The binder covers a largely hydrophobic surface on a cation transporter from Alphaproteobacteria, where a helix bearing two lysines lies beside a strand and its neighboring loops. It is a 74-residue minibinder of three helices, with the third supplying most of the contacts.

Target sequence: MSAAASPLLGFVRQLNIAHHIPGRIRLKMSGSLPAELLGEAKRFGKALGAVEGIRSIGLNVLARSCTIEYDAREIPPSAWIGFLSGEITPESQRLERLLLGAAHA

Starting binder sequence: SEEKEKIEKLAEKIIEKAENAESEEEVERAEKLVDKLEQLLKENPELEEYFAILLFAIIALIGKKQFVIKKKKN

Backbone model:
């Protein structure tokens, strides 16, 4: 059930892929948000920043977009697609576990 | 819109400081500005959805910068 899902999923569900090629994904927000949105955004940000396979984070303030460059050998591009869409696959679950492990570490 | 501009200017300032940081002390200064950004969003809850992705990305940027700085000490 989604209620047993990661504390990251509320915020992640609000992200859309604006552009994606292997190793570089750009995200934008959509939709309205629950009251704990900022806390979840903080937790996801901390987790992402601690993952070794993430190479860089770029921001465009006016576009309200984030570009993540990542090592496609460590994080398969399909993992992002599954993780962000809520599709449960071995790759998306591995990415979620990696992010949750980084958040706890 | 006056509050949006204030938040946008603070976000740009944080990004610049984080990108230029070369020490843990400089990163810590950027982190303190994030606390201010969070407070502004709490005071303007109607803007949370507008700026949440920037908060996420700024925190990720700072964390990645800390990671890089710690590796350079080796």
């Amino acid at each position: 059930m989604s209620a047993a899902a990661s504390p990251l999923l509320g915020f992640v569900r609000q992200l859309n892929i604006a552009h994606h090629i292997p190793g570089r994904i750009r995200l934008k927000m959509s939709g309205s948000l629950p009251a704990e949105l900022l806390g979840e955004a903080k937790r996801f940000g901390k987790a992402l920043g601690a993952v070794e396979g993430i190479r860089s984070i770029g921001l465009n303030v006016l576009a309200r977009s984030c570009t993540i460059e990542y090592d496609a050998r460590e994080i398969p591009p399909s993992a992002w697609i599954g993780f962000l869409s809520g599709e449960i696959t071995p790759e998306s679950q591995r990415l979620e576990r990696l992010l949750l492990g980084a958040a706890h570490a | 819109s006056e509050e949006k501009e204030k938040i946008e200017k603070l976000a740009e300032k944080i990004i610049e400081k984080a990108e230029n940081a070369e020490s843990e002390e400089e990163v810590e200064r950027a982190e303190k500005l994030v606390d201010k950004l969070e407070q502004l969003l709490k005071e303007n809850p109607e803007l949370e959805e507008y700026f949440a992705i920037l908060l996420f990305a700024i925190i990720a940027l700072i964390g990645k910068k800390q990671f890089v700085i710690k590796k350079k000490k080796n």

All structures and binding effects described here come from computation, not from measurement.

What happens with phenylalanine in place of the binder's Leu61, which rests on Ile57 and Leu59 of the target strand? Computed binding goes down. The ring only grazes Ile57 and loses Leu59, suggesting that it fits the strand less well than a branched side chain. Leucine stays.

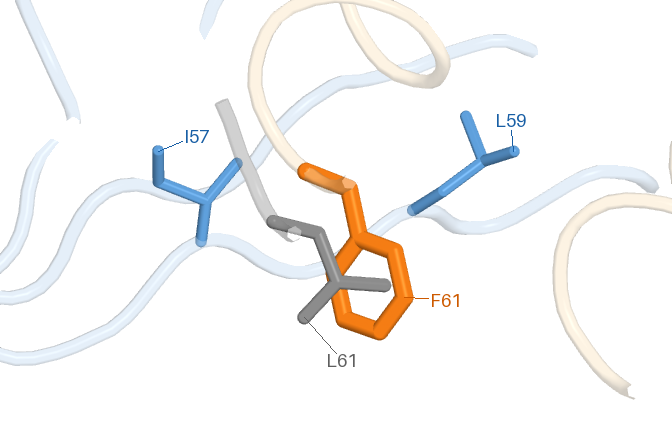
Phenylalanine (orange) in place of Leu61 (gray), with target Ile57 and Leu59 (blue). Dashes in these pictures mark polar contacts in a single prediction; some don't hold up in repeat predictions, and the text doesn't count them.

How does the third helix take proline in place of Ile53, which touches target Leu15, Leu27, Lys28, Met29, Arg64 and Cys66? Predicted affinity rises, and this variant becomes the working design. Proline meets target Phe11, Met29, Ser32 and Leu33, while binder Glu49 gains hydrogen bonds to the backbone of target Leu33 and Ala35. Proline often disrupts helices, but this early in one it may help seat the binder against the loop.

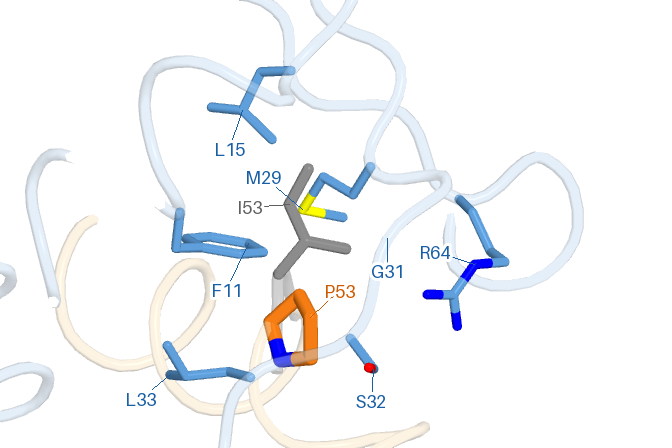
Proline in place of Ile53, with target Phe11, Met29, Ser32 and Leu33.

What about leucine in place of Phe56, which lies on target Ala41, Phe44 and Gly45, together with isoleucine in place of Lys65, which has no lasting target contact? The pair is predicted to boost binding and is carried forward. Leu56 keeps the same partners with less bulk, and Ile65 stays off the interface. The contacts do not reveal which mutation matters.

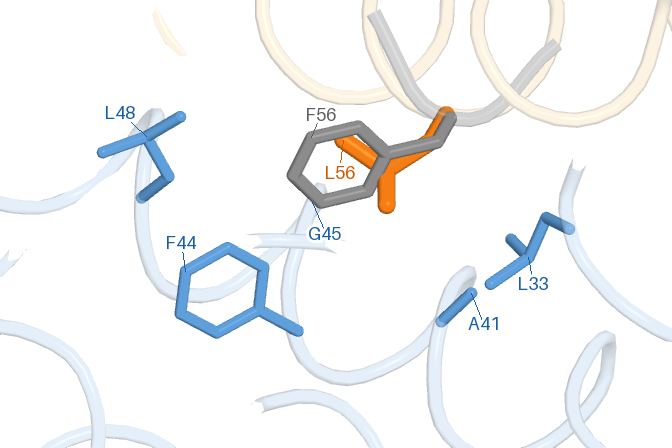
Leucine in place of Phe56, with target Ala41, Phe44 and Gly45.

How does that same patch of target helix respond to glutamine in place of Leu56? Predicted affinity falls sharply, so leucine remains. Glutamine touches target Phe11 and Ala41 but loses Phe44 and Gly45, and probably leaves its amide poorly paired in greasy surroundings.

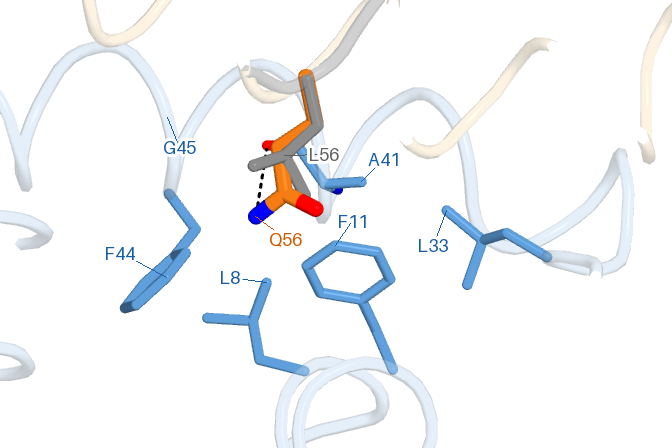
Glutamine in place of Leu56, with target Phe11, Ala41, Phe44 and Gly45.

What follows from isoleucine in place of Ala52, whose only partner is target Leu33? Computed binding goes up, and the mutation joins the working design. Isoleucine also reaches target Ala35 and Leu38, apparently filling space where the loop meets the helix.

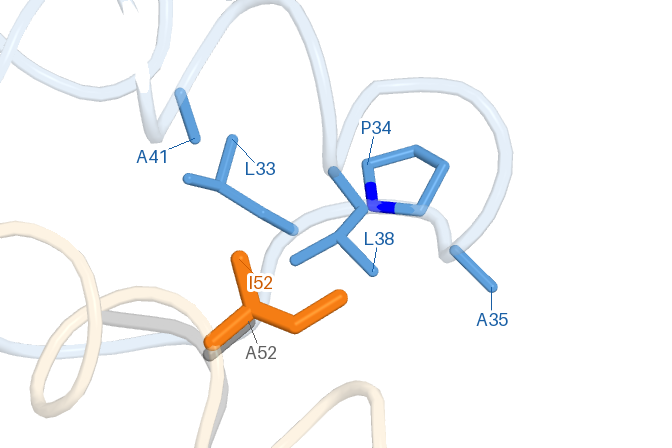
Isoleucine in place of Ala52, with target Leu33, Ala35 and Leu38.

On the binder's first helix, what is the effect of tyrosine in place of Ile15, which leans on target Leu59? It is predicted to be very damaging and is dropped. Tyrosine keeps Leu59 and hydrogen bonds to the backbone of target Ile57, but the binder shifts, and its Glu49 loses the backbone bond to target Leu33. The new bond may not repay that displacement.

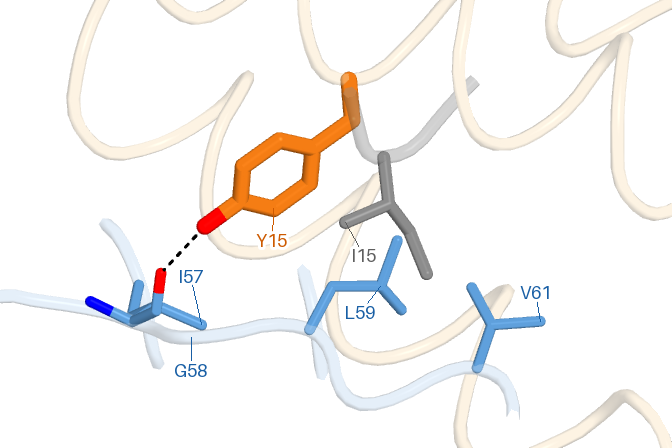
Tyrosine in place of Ile15, with target Ile57 and Leu59.

What comes of combining isoleucine in place of Glu8, isoleucine in place of Glu48 and serine in place of Leu56? Glu8 touches target Val61 and Leu62, Glu48 brushes Ala35 and Leu38, and Leu56 covers Ala41, Phe44 and Gly45. The combination is expected to enhance affinity, and all three mutations are kept. Ile8 retains both partners, Ile48 only skims Ala35, and Ser56 hydrogen bonds to the backbone of Ala41 and Gly45. This variant alone cannot divide the credit.

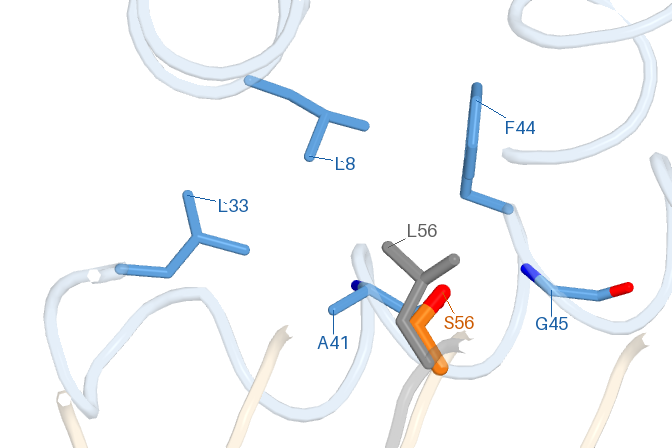
Serine in place of Leu56, with target Ala41, Phe44 and Gly45.

What if tyrosine stands in place of both Ile52, which contacts target Leu33, Ala35 and Leu38, and Gly63, which just reaches target Gly49? Predicted affinity falls, and neither is kept. Tyr52 holds the same partners and Tyr63 lies against target Lys46 and Gly49, but binder Ser56 loses its bond to Gly45. Either ring could be nudging the helices apart.

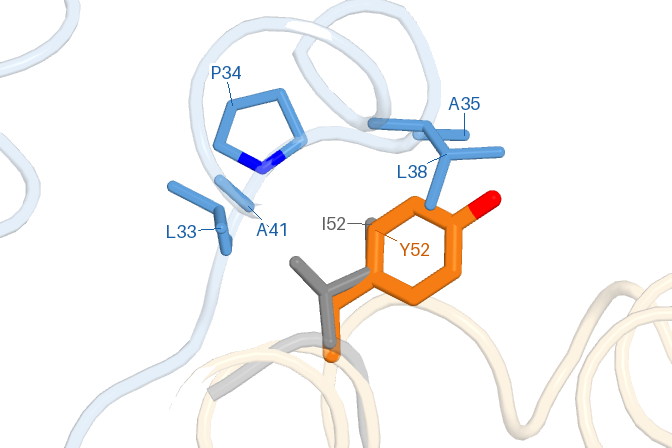
Tyrosine in place of Ile52, with target Leu33, Ala35 and Leu38.

With Ile8 and Ile48 present, what does leucine do in place of Ser56, the residue bonded to target Ala41 and Gly45? Computed binding goes down steeply, which isolates the value of serine in this working design. Leucine touches target Phe11, Leu15, Ala41 and Phe44, but serine's hydrogen bonds vanish, as does the backbone bond between binder Glu49 and target Leu33. Serine stays, probably suiting the site because it is both short and able to bond to the backbone, whereas glutamine is polar but long.

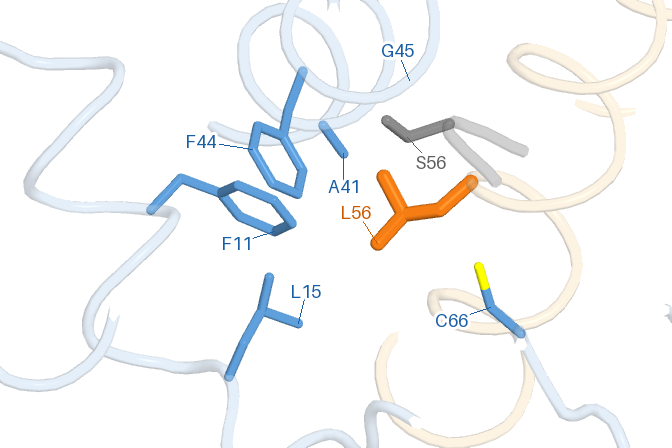
Leucine in place of Ser56, with target Phe11, Leu15, Ala41 and Phe44.

How does methionine fare in place of Glu49, which runs along target Leu33, Pro34 and Ala35? It is predicted to be tolerated, without a gain, so glutamate remains. Methionine moves onto target Ser32 and gives up the bond to Ala35. The backbone bond to Leu33 survives, which may be what counts.

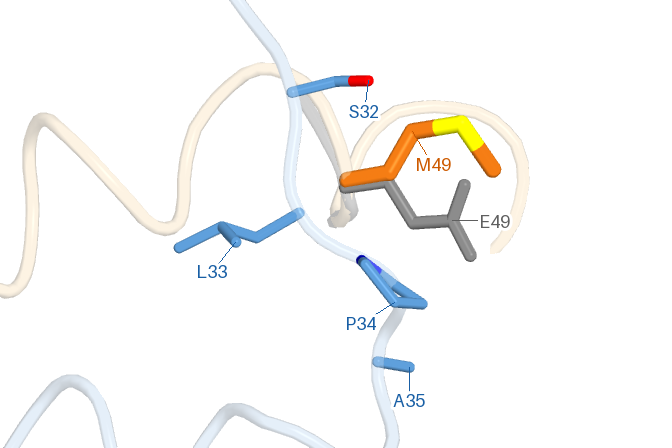
Methionine in place of Glu49, with target Ser32, Leu33, Pro34 and Ala35.

And isoleucine in place of that same Glu49, along with glutamine in place of Ala60, which sits against target Gly45 and Leu48? This variant is predicted to diminish binding severely and is set aside. It has no reliable modelled position on the target, so contacts cannot explain the result. Crowding at position 60 is plausible, but neither mutation is tested alone.

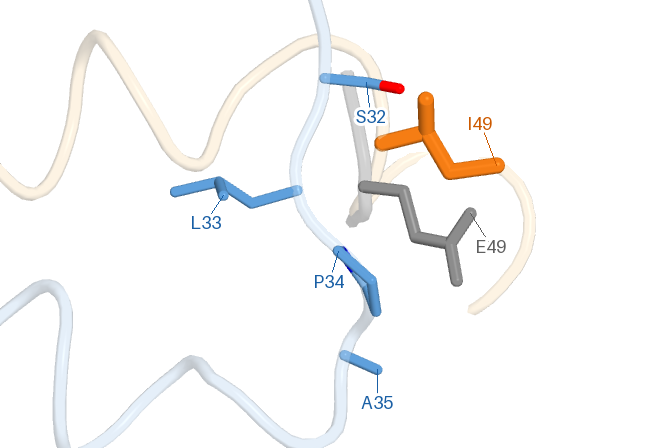
Isoleucine in place of Glu49, overlaid on the working design's pose beside target Ser32 to Ala35.

What does the strand make of isoleucine in place of Leu61, the partner of target Ile57 and Leu59? Predicted affinity holds about level, and leucine is retained. Isoleucine keeps both contacts and adds target Gly58. Unlike phenylalanine, either branched aliphatic side chain seems to fit.

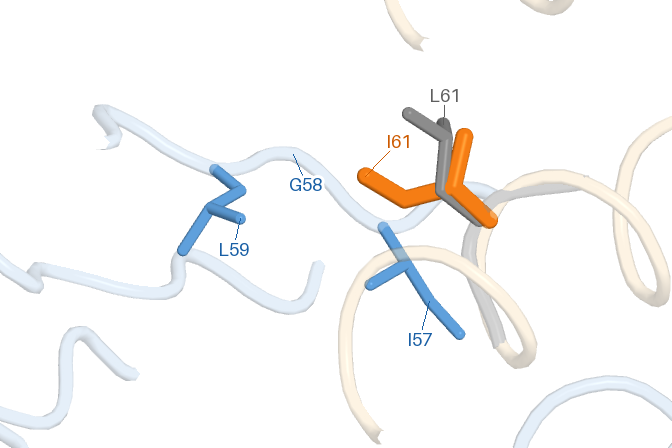
Isoleucine in place of Leu61, with target Ile57, Gly58 and Leu59.

On the second helix, what results from tyrosine in place of Glu38, which touches target Leu38 and forms a salt bridge with target Lys42? The mutation is expected to reduce affinity, so glutamate stays. Tyrosine keeps only the leucine contact, making the lost charge pair the likely cost.

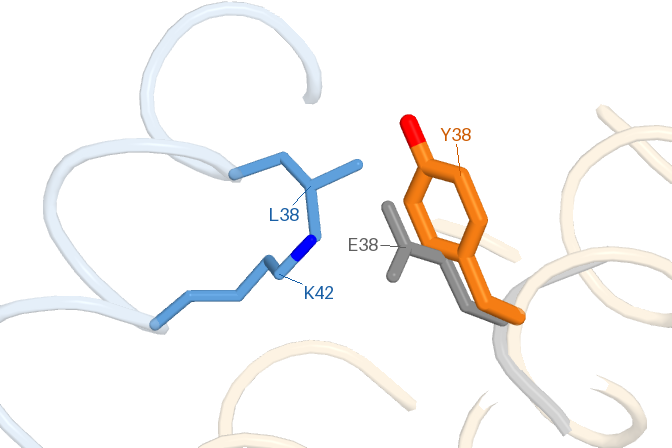
Tyrosine in place of Glu38, with target Leu38 and Lys42.

How do methionine in place of Ile8, tryptophan in place of Pro53 and tyrosine in place of Ser56 act together? Ile8 contacts target Val61 and Leu62, Pro53 meets Phe11, Met29 and Leu33, and Ser56 bonds to Ala41 and Gly45. Computed binding goes far down, and the set is discarded. Met8 loses Leu62, Trp53 reaches toward target Val61 and Arg64, and Tyr56 trades the backbone bonds for broad hydrophobic contact. The rings may be too bulky for a close fit, though no single mutation can be blamed.

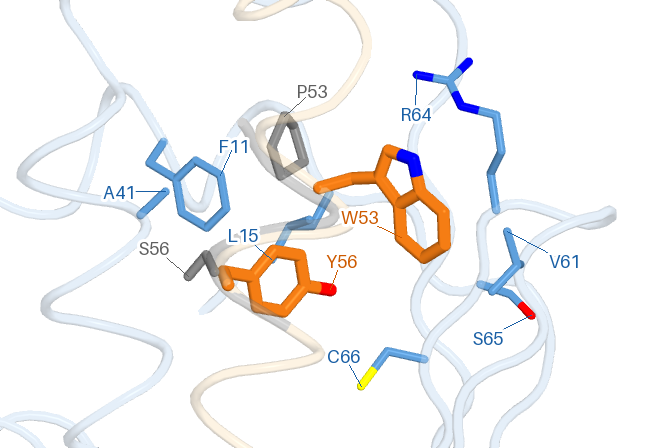
Tryptophan in place of Pro53 and tyrosine in place of Ser56, with target Phe11, Ala41, Val61 and Arg64.

What about leucine in place of Glu12, which touches target Val61, plus phenylalanine in place of Leu55, which lightly brushes target Leu38 and Lys42? Computed binding is essentially unchanged, and the working design stands. Leu12 keeps Val61, and Phe55 settles more fully on both partners, so extra contact need not raise predicted affinity.

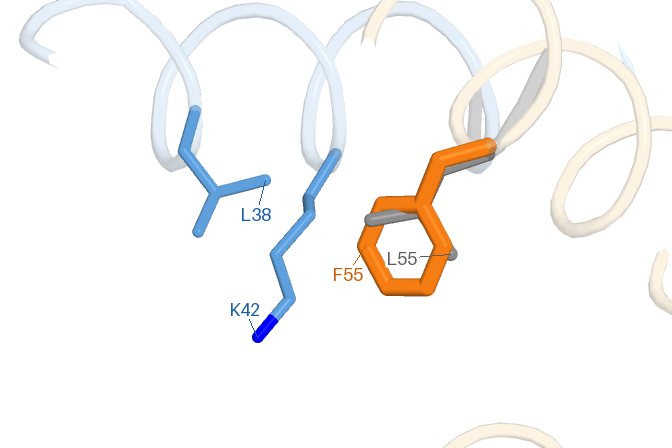
Phenylalanine in place of Leu55, with target Leu38 and Lys42.

What happens with aspartate in place of Ile52, glutamate in place of Pro53 and isoleucine in place of Ser56? Between them, the old residues cover target Phe11, Met29, Leu33, Ala35 and Leu38 and bond to Ala41 and Gly45. Predicted affinity falls a long way, and none is adopted. No dependable bound structure emerges, so one can only suspect that charges suit the hydrophobic patch poorly or that serine's hydroxyl is missed.

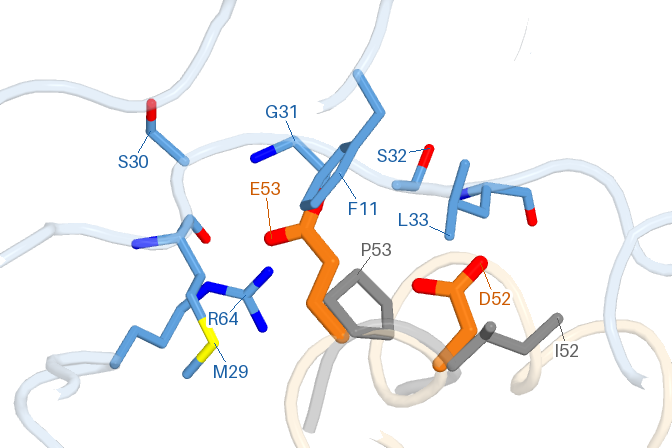
Aspartate in place of Ile52 and glutamate in place of Pro53, overlaid on the working design's pose near target Phe11, Met29 and Leu33.

How does the interface respond to tryptophan in place of Ala57, next to target Met29 and Leu59, and leucine in place of Ala60, next to target Gly45 and Leu48? The pair is predicted to be highly damaging, and both alanines stay. Trp57 extends to target Leu27, Arg64 and Cys66, among others, and Leu60 adds Ile57, but the binder's hydrogen bonds to Ala35 and Gly45 disappear. The added bulk probably props the surfaces apart.

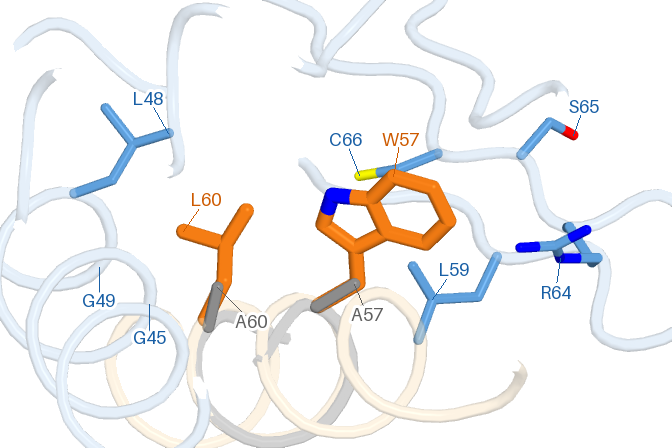
Tryptophan in place of Ala57 and leucine in place of Ala60, with target Gly45, Leu48, Leu59 and Arg64.

What is the effect of threonine in place of Ile59, which spans target Lys42, Gly45 and Lys46? It is predicted to diminish binding, so isoleucine stays. Threonine reaches only Lys42, and is probably too short and polar to cover the hydrocarbon stems of both lysines.

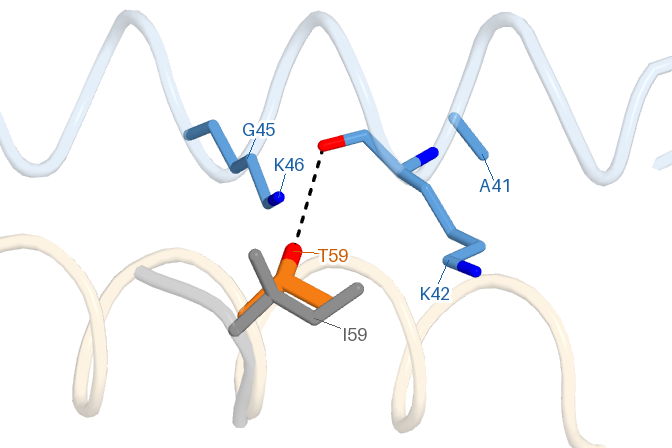
Threonine in place of Ile59, with target Lys42, Gly45 and Lys46.

The best design overall carries Ile8, Ile48, Ile52, Pro53, Ser56 and Ile65. Its computed binding is far above that of the start, and its interface is modelled with confidence.

Final binder sequence: SEEKEKIIKLAEKIIEKAENAESEEEVERAEKLVDKLEQLLKENPELIEYFIPLLSAIIALIGKIQFVIKKKKN

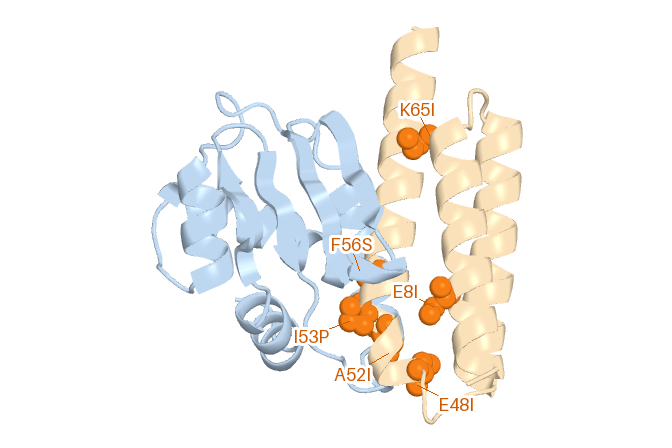
The final complex, with the target pale blue, the binder pale orange and side chains that differ from the start as orange spheres.

For this target, the predictions favor a closely seated third helix with small residues at its center: serine at 56 to bond to the target backbone, and alanines at 57 and 60. Toward the target loop, they favor isoleucine at 52, proline at 53 and a backbone hydrogen bond from position 49. Branched hydrophobic side chains suit binder positions 15, 59 and 61, and glutamate at 38 pairs with target Lys42. Positions 12 and 55 and the side chain at 49 appear more forgiving.

The predictions argue against aromatic rings at 15 and 61, a longer side chain at 56, a short polar one at 59 and loss of the salt bridge. On the evidence of combined mutations only, they also discourage added bulk at 57 and 60 and negative charges at 52 and 53.